Engineer: The target is a DUF1273 domain-containing protein from Clostridia: MPRESTACFTGHRPEKLPWGYNEADMRCFVLKAELSKMILQAYGCGYTHFIAGGALGADMYAAEAVLELKRTHTDITLELALPFPTFNMNLRGELRERFDTIVLRADKATVCAESYTPYAYMRRNAYMVDSSELLIAIYDHRPGGTKNTVEYARKKGRGIWLLHP

The starting antibody Fv, with chains H: and L: each numbered sequentially, is: VH: EVQLVESGGGLVQPGGSLRLSCAASGFSSILYITHWVRQAPGKGLEWVASINALGTRTSYADSVKGRFTISADTSKNTAYLQMNSLRAEDTAVYYCARSYDYTIPGRGSFNGFRYWGQGTLVTVSS VL: DIQMTQSPSSLSASVGDRVTITCRASQSIGNDLAWYQQKPGKAPKLLIYSASNLQSGVPSRFSGSRSGTDFTLTISSLQPEDFATYYCQQFSRRRLLSTFGQGTKVEIK

All structures and binding changes here are computed predictions, not measurements.

H:Ser29, in CDR-H1, only grazes target Pro85 and Met89. Is H:Ser29 to Asn tolerated without loss of predicted affinity?

Analyst: No, predicted affinity falls sharply. Asn hydrogen-bonds to the backbone of target Pro85 and rests against Met89, but H:Leu31 loses target Ala109 and H:Tyr102 loses target Pro85. The new bond may come at the expense of neighboring packing.

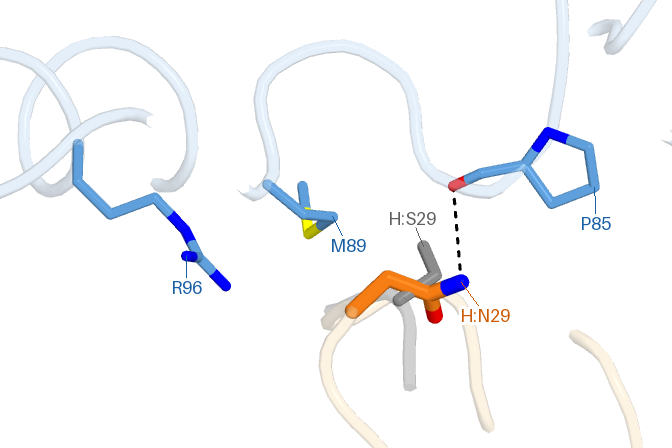
H:Ser29 to Asn, with the old side chain gray, the new one orange, and target Pro85, Met89 and Arg96 blue. The close-ups each come from a single predicted structure, whose polar contacts are dashed; some don't hold up in repeat predictions, and the text doesn't count them.

Engineer: H:Leu31 sits against target Val103 and Ala109. How does H:Leu31 to Ser fare compared with the running best?

Analyst: It is predicted to fare far worse. Ser hardly reaches target Val103, and H:Ile30 loses that residue too. A small polar side chain probably cannot cover this hydrophobic patch.

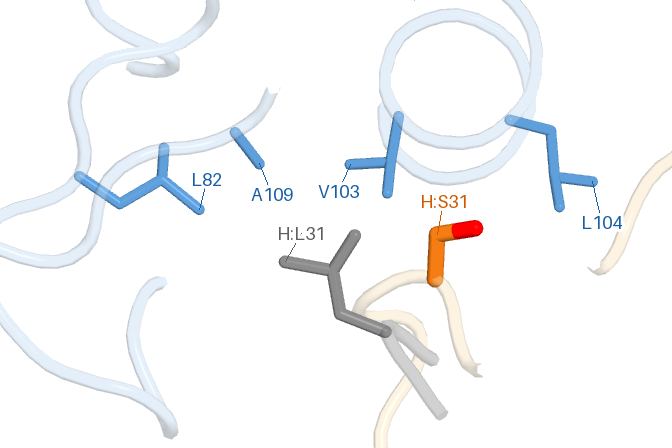
H:Leu31 to Ser, with target Leu82, Val103, Leu104 and Ala109.

Engineer: In CDR-H3, H:Tyr102 contacts target Pro85, Ala109 and Val111. Is H:Tyr102 to Ala neutral as far as binding goes?

Analyst: No, it's predicted to be highly detrimental. Ala keeps target Ala109 and Val111 but misses Pro85, suggesting that the ring supplies coverage a methyl group cannot.

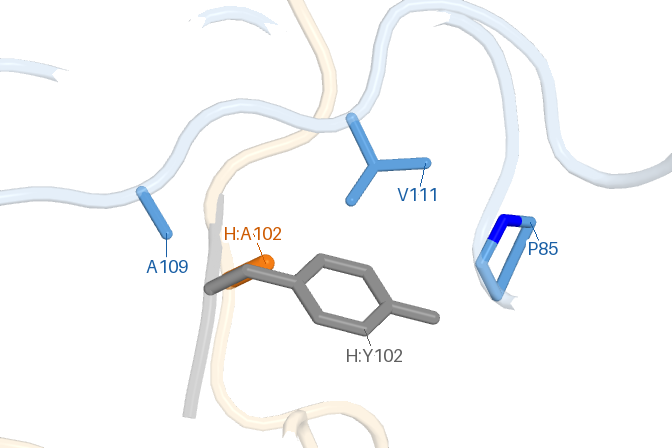
H:Tyr102 to Ala, with target Pro85, Ala109 and Val111.

Engineer: H:Ile104 leans on target Glu114. Is H:Ile104 to Trp tolerated without loss of affinity?

Analyst: No, the predicted loss is large. This design cannot be placed reliably on the target, so its contacts are unknown. The indole may simply be too bulky.

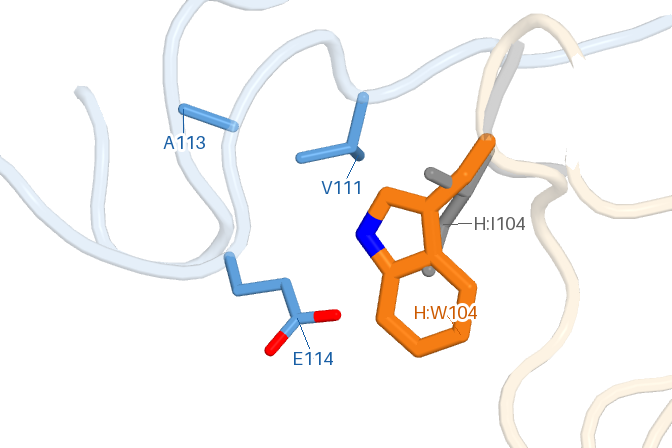
H:Ile104 to Trp, with target Val111, Ala113 and Glu114.

Engineer: H:Asp101 just brushes target Ala109. How does H:Asp101 to Glu fare?

Analyst: About equally, by prediction. Glu has no stable target contact, although H:Phe27 now meets target Thr86, and H:Ser29 touches target Pro85 and hydrogen-bonds to its backbone. These additions bring no evident benefit, and the starting design remains the running best.

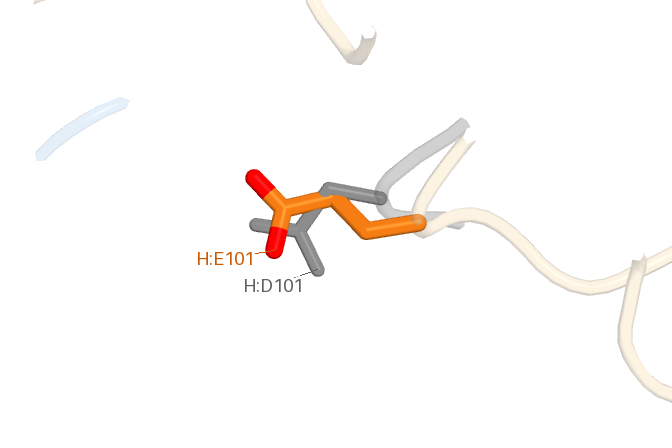
H:Asp101 to Glu, with no target residue near enough to draw.

Engineer: H:Leu54, in CDR-H2, lies against Leu104 on a target helix. Is H:Leu54 to Lys a neutral substitution?

Analyst: No, it's predicted to be beneficial, and it joins the running best. Lys keeps target Leu104 and hydrogen-bonds to the backbone of Ala106. Its hydrocarbon stem probably stands in for Leu while its amine reaches a carbonyl. Meanwhile, H:Leu31 trades target Val103 and Ala109 for Leu82 and Pro85, and H:Arg107 adds packing against target Glu114.

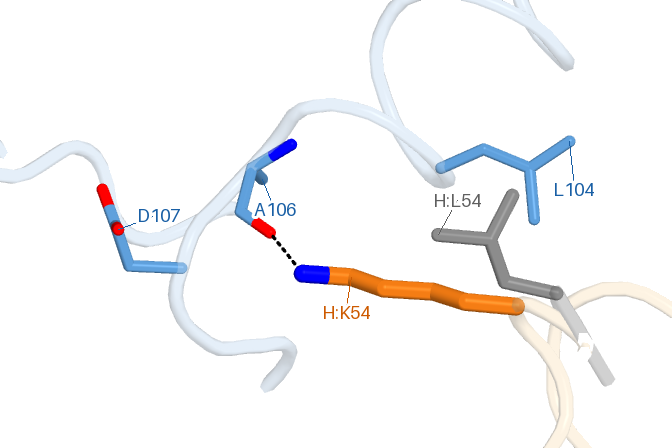
H:Leu54 to Lys, with the old binder laid onto the new pose beside target Leu104, Ala106 and Asp107.

Engineer: In this running best, H:Ser29 has no consistent target contact. Is H:Ser29 to Trp tolerated without loss of affinity?

Analyst: No, predicted affinity drops. Trp finds no lasting partner either, so the contacts don't explain the loss.

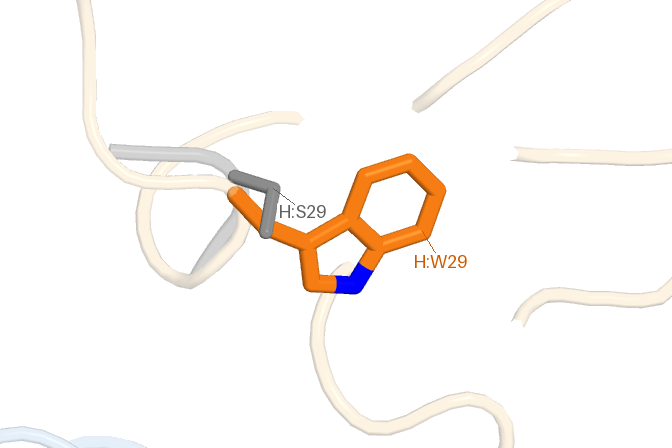
H:Ser29 to Trp, with no target residue near enough to draw.

Engineer: H:Pro105, in CDR-H3, nestles against target Thr110, Cys112 and Tyr127. How does H:Pro105 to Val compare with the running best?

Analyst: It fares far worse in the prediction, and no dependable binding arrangement emerges. Val is similar in size, so the missing ingredient may be the ring with which proline restrains the backbone.

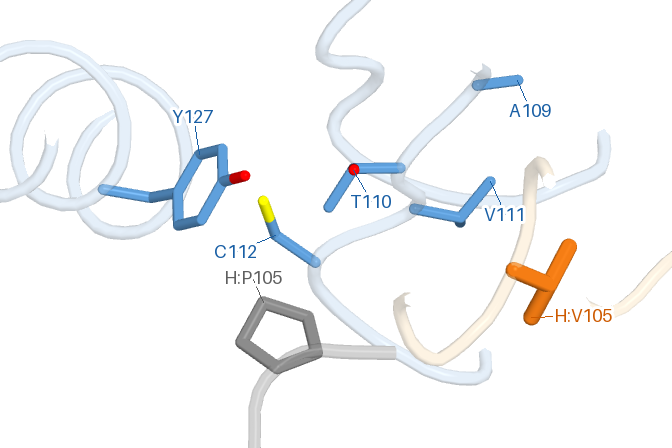
H:Pro105 to Val, laid onto the earlier design's pose beside target Thr110, Val111, Cys112 and Tyr127.

Engineer: H:Phe27, in CDR-H1, makes no persistent contact with the target. Is H:Phe27 to Leu neutral for binding?

Analyst: No, predicted binding improves, and the substitution is carried forward. Leu only skims target Met89, which hardly explains the gain. The smaller side chain might let the loop settle more favorably.

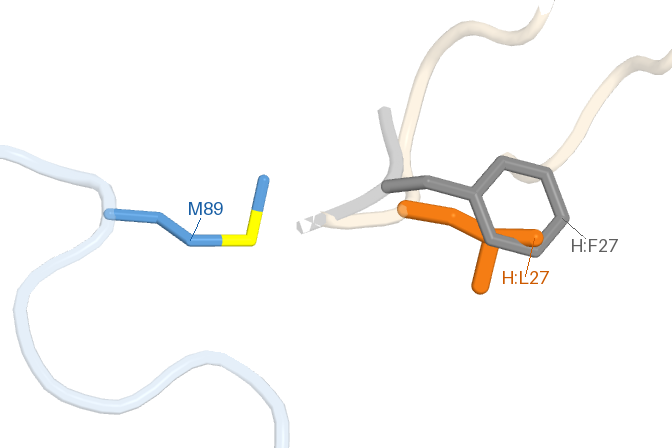
H:Phe27 to Leu, with target Met89.

Engineer: H:Arg107, in CDR-H3, forms a salt bridge with target Glu114. Is H:Arg107 to Ile tolerated without loss of affinity?

Analyst: No, affinity is predicted to fall. Ile makes no steady contact, and losing a positive partner for that acidic loop residue is the likely cost.

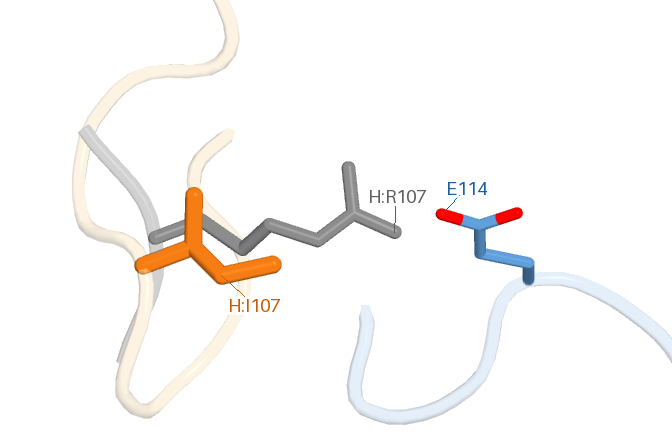
H:Arg107 to Ile, with target Glu114.

Engineer: H:Thr103 rests on target Lys108 and makes backbone-to-backbone hydrogen bonds with Ala109 and Val111 in the same strand. How does H:Thr103 to Ile fare?

Analyst: It is predicted to fare worse. Ile keeps all those contacts, so they leave the result unexplained. Both side chains are beta-branched, which hints that Thr's hydroxyl or smaller size matters.

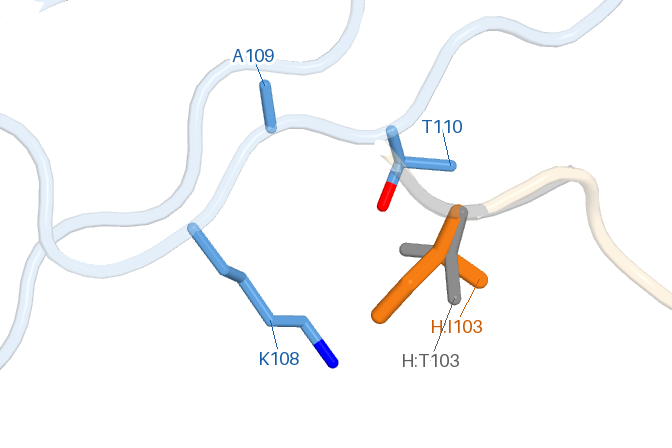
H:Thr103 to Ile, with target Lys108, Ala109 and Thr110.

Engineer: Is H:Pro105 to Ile, at the position touching target Thr110, Cys112 and Tyr127, a neutral change?

Analyst: No, it's strongly detrimental to predicted binding. Ile retains those partners and adds a backbone hydrogen bond with target Val111. However, H:Leu31 loses target Leu82 and Pro85, and H:Thr103 loses target Lys108. A reshaped CDR-H3 may shift how both loops sit.

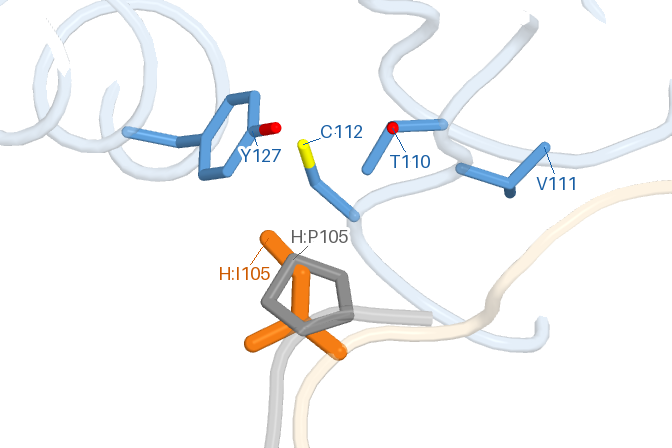
H:Pro105 to Ile, with target Thr110, Val111, Cys112 and Tyr127.

Engineer: H:Ile30, in CDR-H1, lies along a target helix at Asp100, Val103 and Leu104. Is H:Ile30 to Tyr tolerated without loss of affinity?

Analyst: No, computed affinity declines. Tyr touches the same residues, but H:Ser28 parts from target Met89. Accommodating the larger ring may displace the nearby stretch of loop.

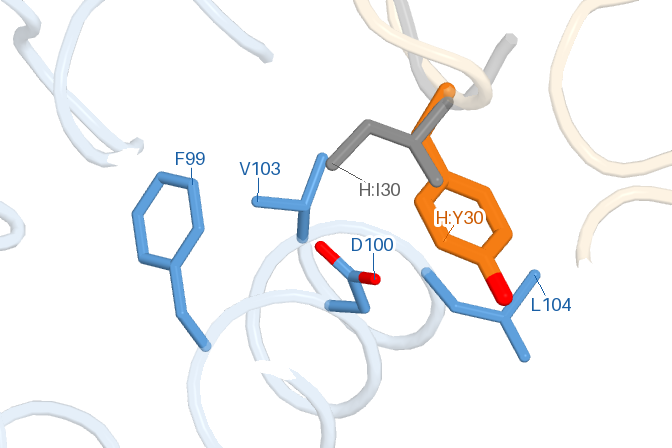
H:Ile30 to Tyr, with target Phe99, Asp100, Val103 and Leu104.

Engineer: H:Ser28 sits against target Met89 in the running best. How does H:Ser28 to Thr fare by comparison?

Analyst: It is predicted to fare about equally, so Ser stays. Thr makes only glancing contact with target Pro85, Met89 and Arg96, probably because the extra methyl gives its hydroxyl no more reach.

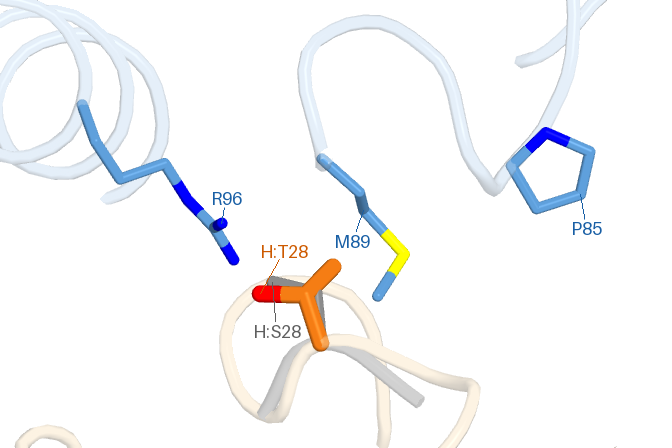
H:Ser28 to Thr, with target Pro85, Met89 and Arg96.

Engineer: Is H:Pro105 to Tyr neutral for binding, where proline meets target Thr110, Cys112 and Tyr127?

Analyst: No, it's predicted to be very detrimental. Tyr keeps target Cys112 and Tyr127 and gains a backbone hydrogen bond with Val111, but gives up Thr110. H:Tyr102 replaces H:Leu31 against target Pro85, and H:Thr103 loses target Lys108. Again, the loop seems to depend on proline's shape.

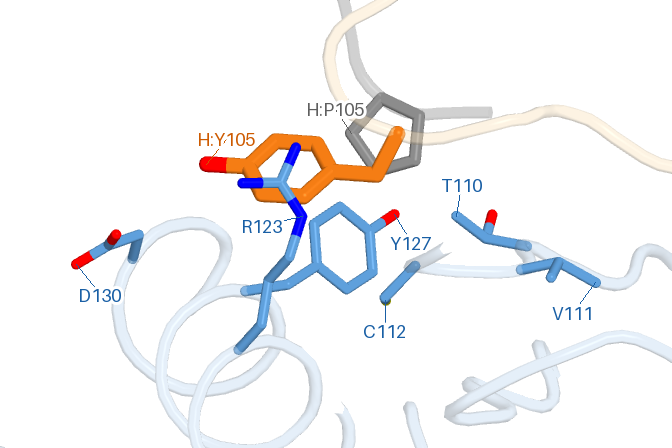
H:Pro105 to Tyr, with target Thr110, Val111, Cys112 and Tyr127.

Engineer: Is H:Ser28 to Gln, replacing the side chain against target Met89, tolerated without loss of affinity?

Analyst: Yes, and predicted affinity even improves, making this design the running best. Gln keeps target Met89 and hydrogen-bonds to Arg96 and to the backbones of Pro85 and Phe87. Its amide can both donate and accept hydrogen bonds, and apparently reaches partners too distant for Ser or Thr.

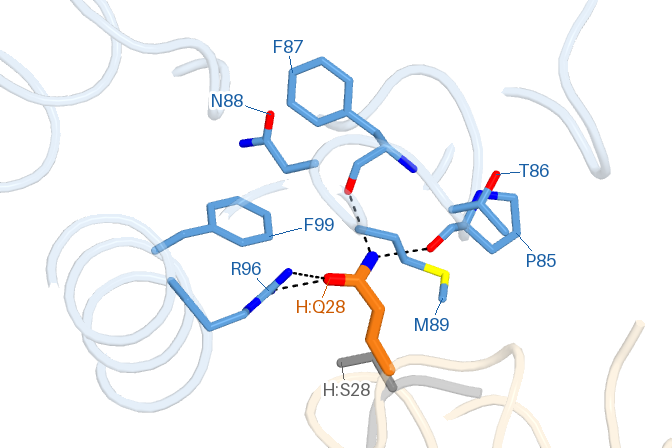
H:Ser28 to Gln, with target Pro85, Phe87, Met89 and Arg96.

Engineer: H:Lys54 touches target Leu104 and hydrogen-bonds to the backbone of Ala106. How does H:Lys54 to Phe fare?

Analyst: Worse, by prediction, so Lys stays. Phe spreads over target Asp100, Val103 and Leu104, but the hydrogen bond disappears and H:Ile30 loses target Leu104. Since Lys outperforms both Leu and Phe, a polar tip seems more useful here than hydrophobic bulk.

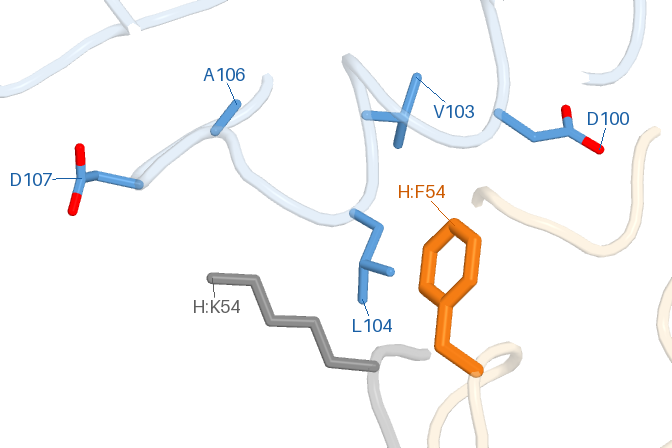
H:Lys54 to Phe, with target Asp100, Val103, Leu104 and Ala106.

Engineer: Which design is best overall?

Analyst: The one combining H:Leu54 to Lys, H:Phe27 to Leu and H:Ser28 to Gln. It is predicted to bind far better than the start, with a confidently modelled interface. Its sequence is: VH: EVQLVESGGGLVQPGGSLRLSCAASGLQSILYITHWVRQAPGKGLEWVASINAKGTRTSYADSVKGRFTISADTSKNTAYLQMNSLRAEDTAVYYCARSYDYTIPGRGSFNGFRYWGQGTLVTVSS VL: DIQMTQSPSSLSASVGDRVTITCRASQSIGNDLAWYQQKPGKAPKLLIYSASNLQSGVPSRFSGSRSGTDFTLTISSLQPEDFATYYCQQFSRRRLLSTFGQGTKVEIK

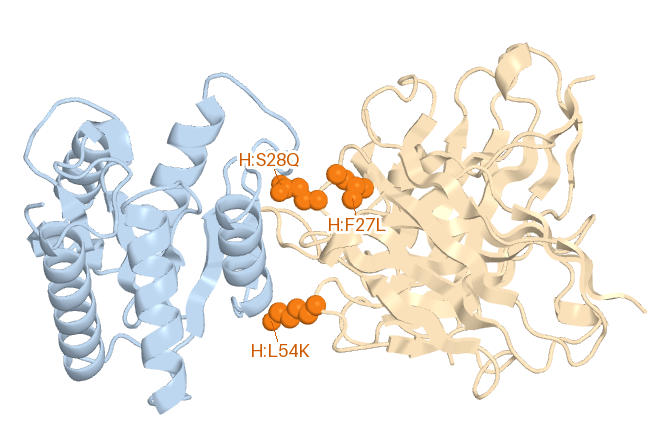
The final complex, with the target pale blue, the binder pale orange and the substituted side chains as orange spheres.

Engineer: What does this target want from a binder?

Analyst: The predictions favor an interface carried by the heavy chain. In CDR-H3, H:Thr103 pairs its backbone with the target strand at Ala109 and Val111, flanked by aromatic H:Tyr102 and rigid H:Pro105. Positive charge suits target Glu114, which forms salt bridges with H:Arg107 and H:Arg114 in the final design.

They also favor aliphatic side chains at H:Ile30, against the target helix, and H:Leu31, against target Leu82 and Pro85. Long side chains with polar tips, H:Gln28 and H:Lys54, keep their packing while reaching the target's backbone. H:Leu27 is preferred to Phe for unclear reasons.

The predictions argue against replacing H:Pro105, shrinking H:Leu31 or H:Tyr102, enlarging H:Ser29, putting large aromatics at H:Ile30, H:Lys54 or H:Ile104, and swapping H:Thr103 or H:Arg107 for Ile. An added hydrogen bond appears to help only when the surrounding packing is preserved or replaced.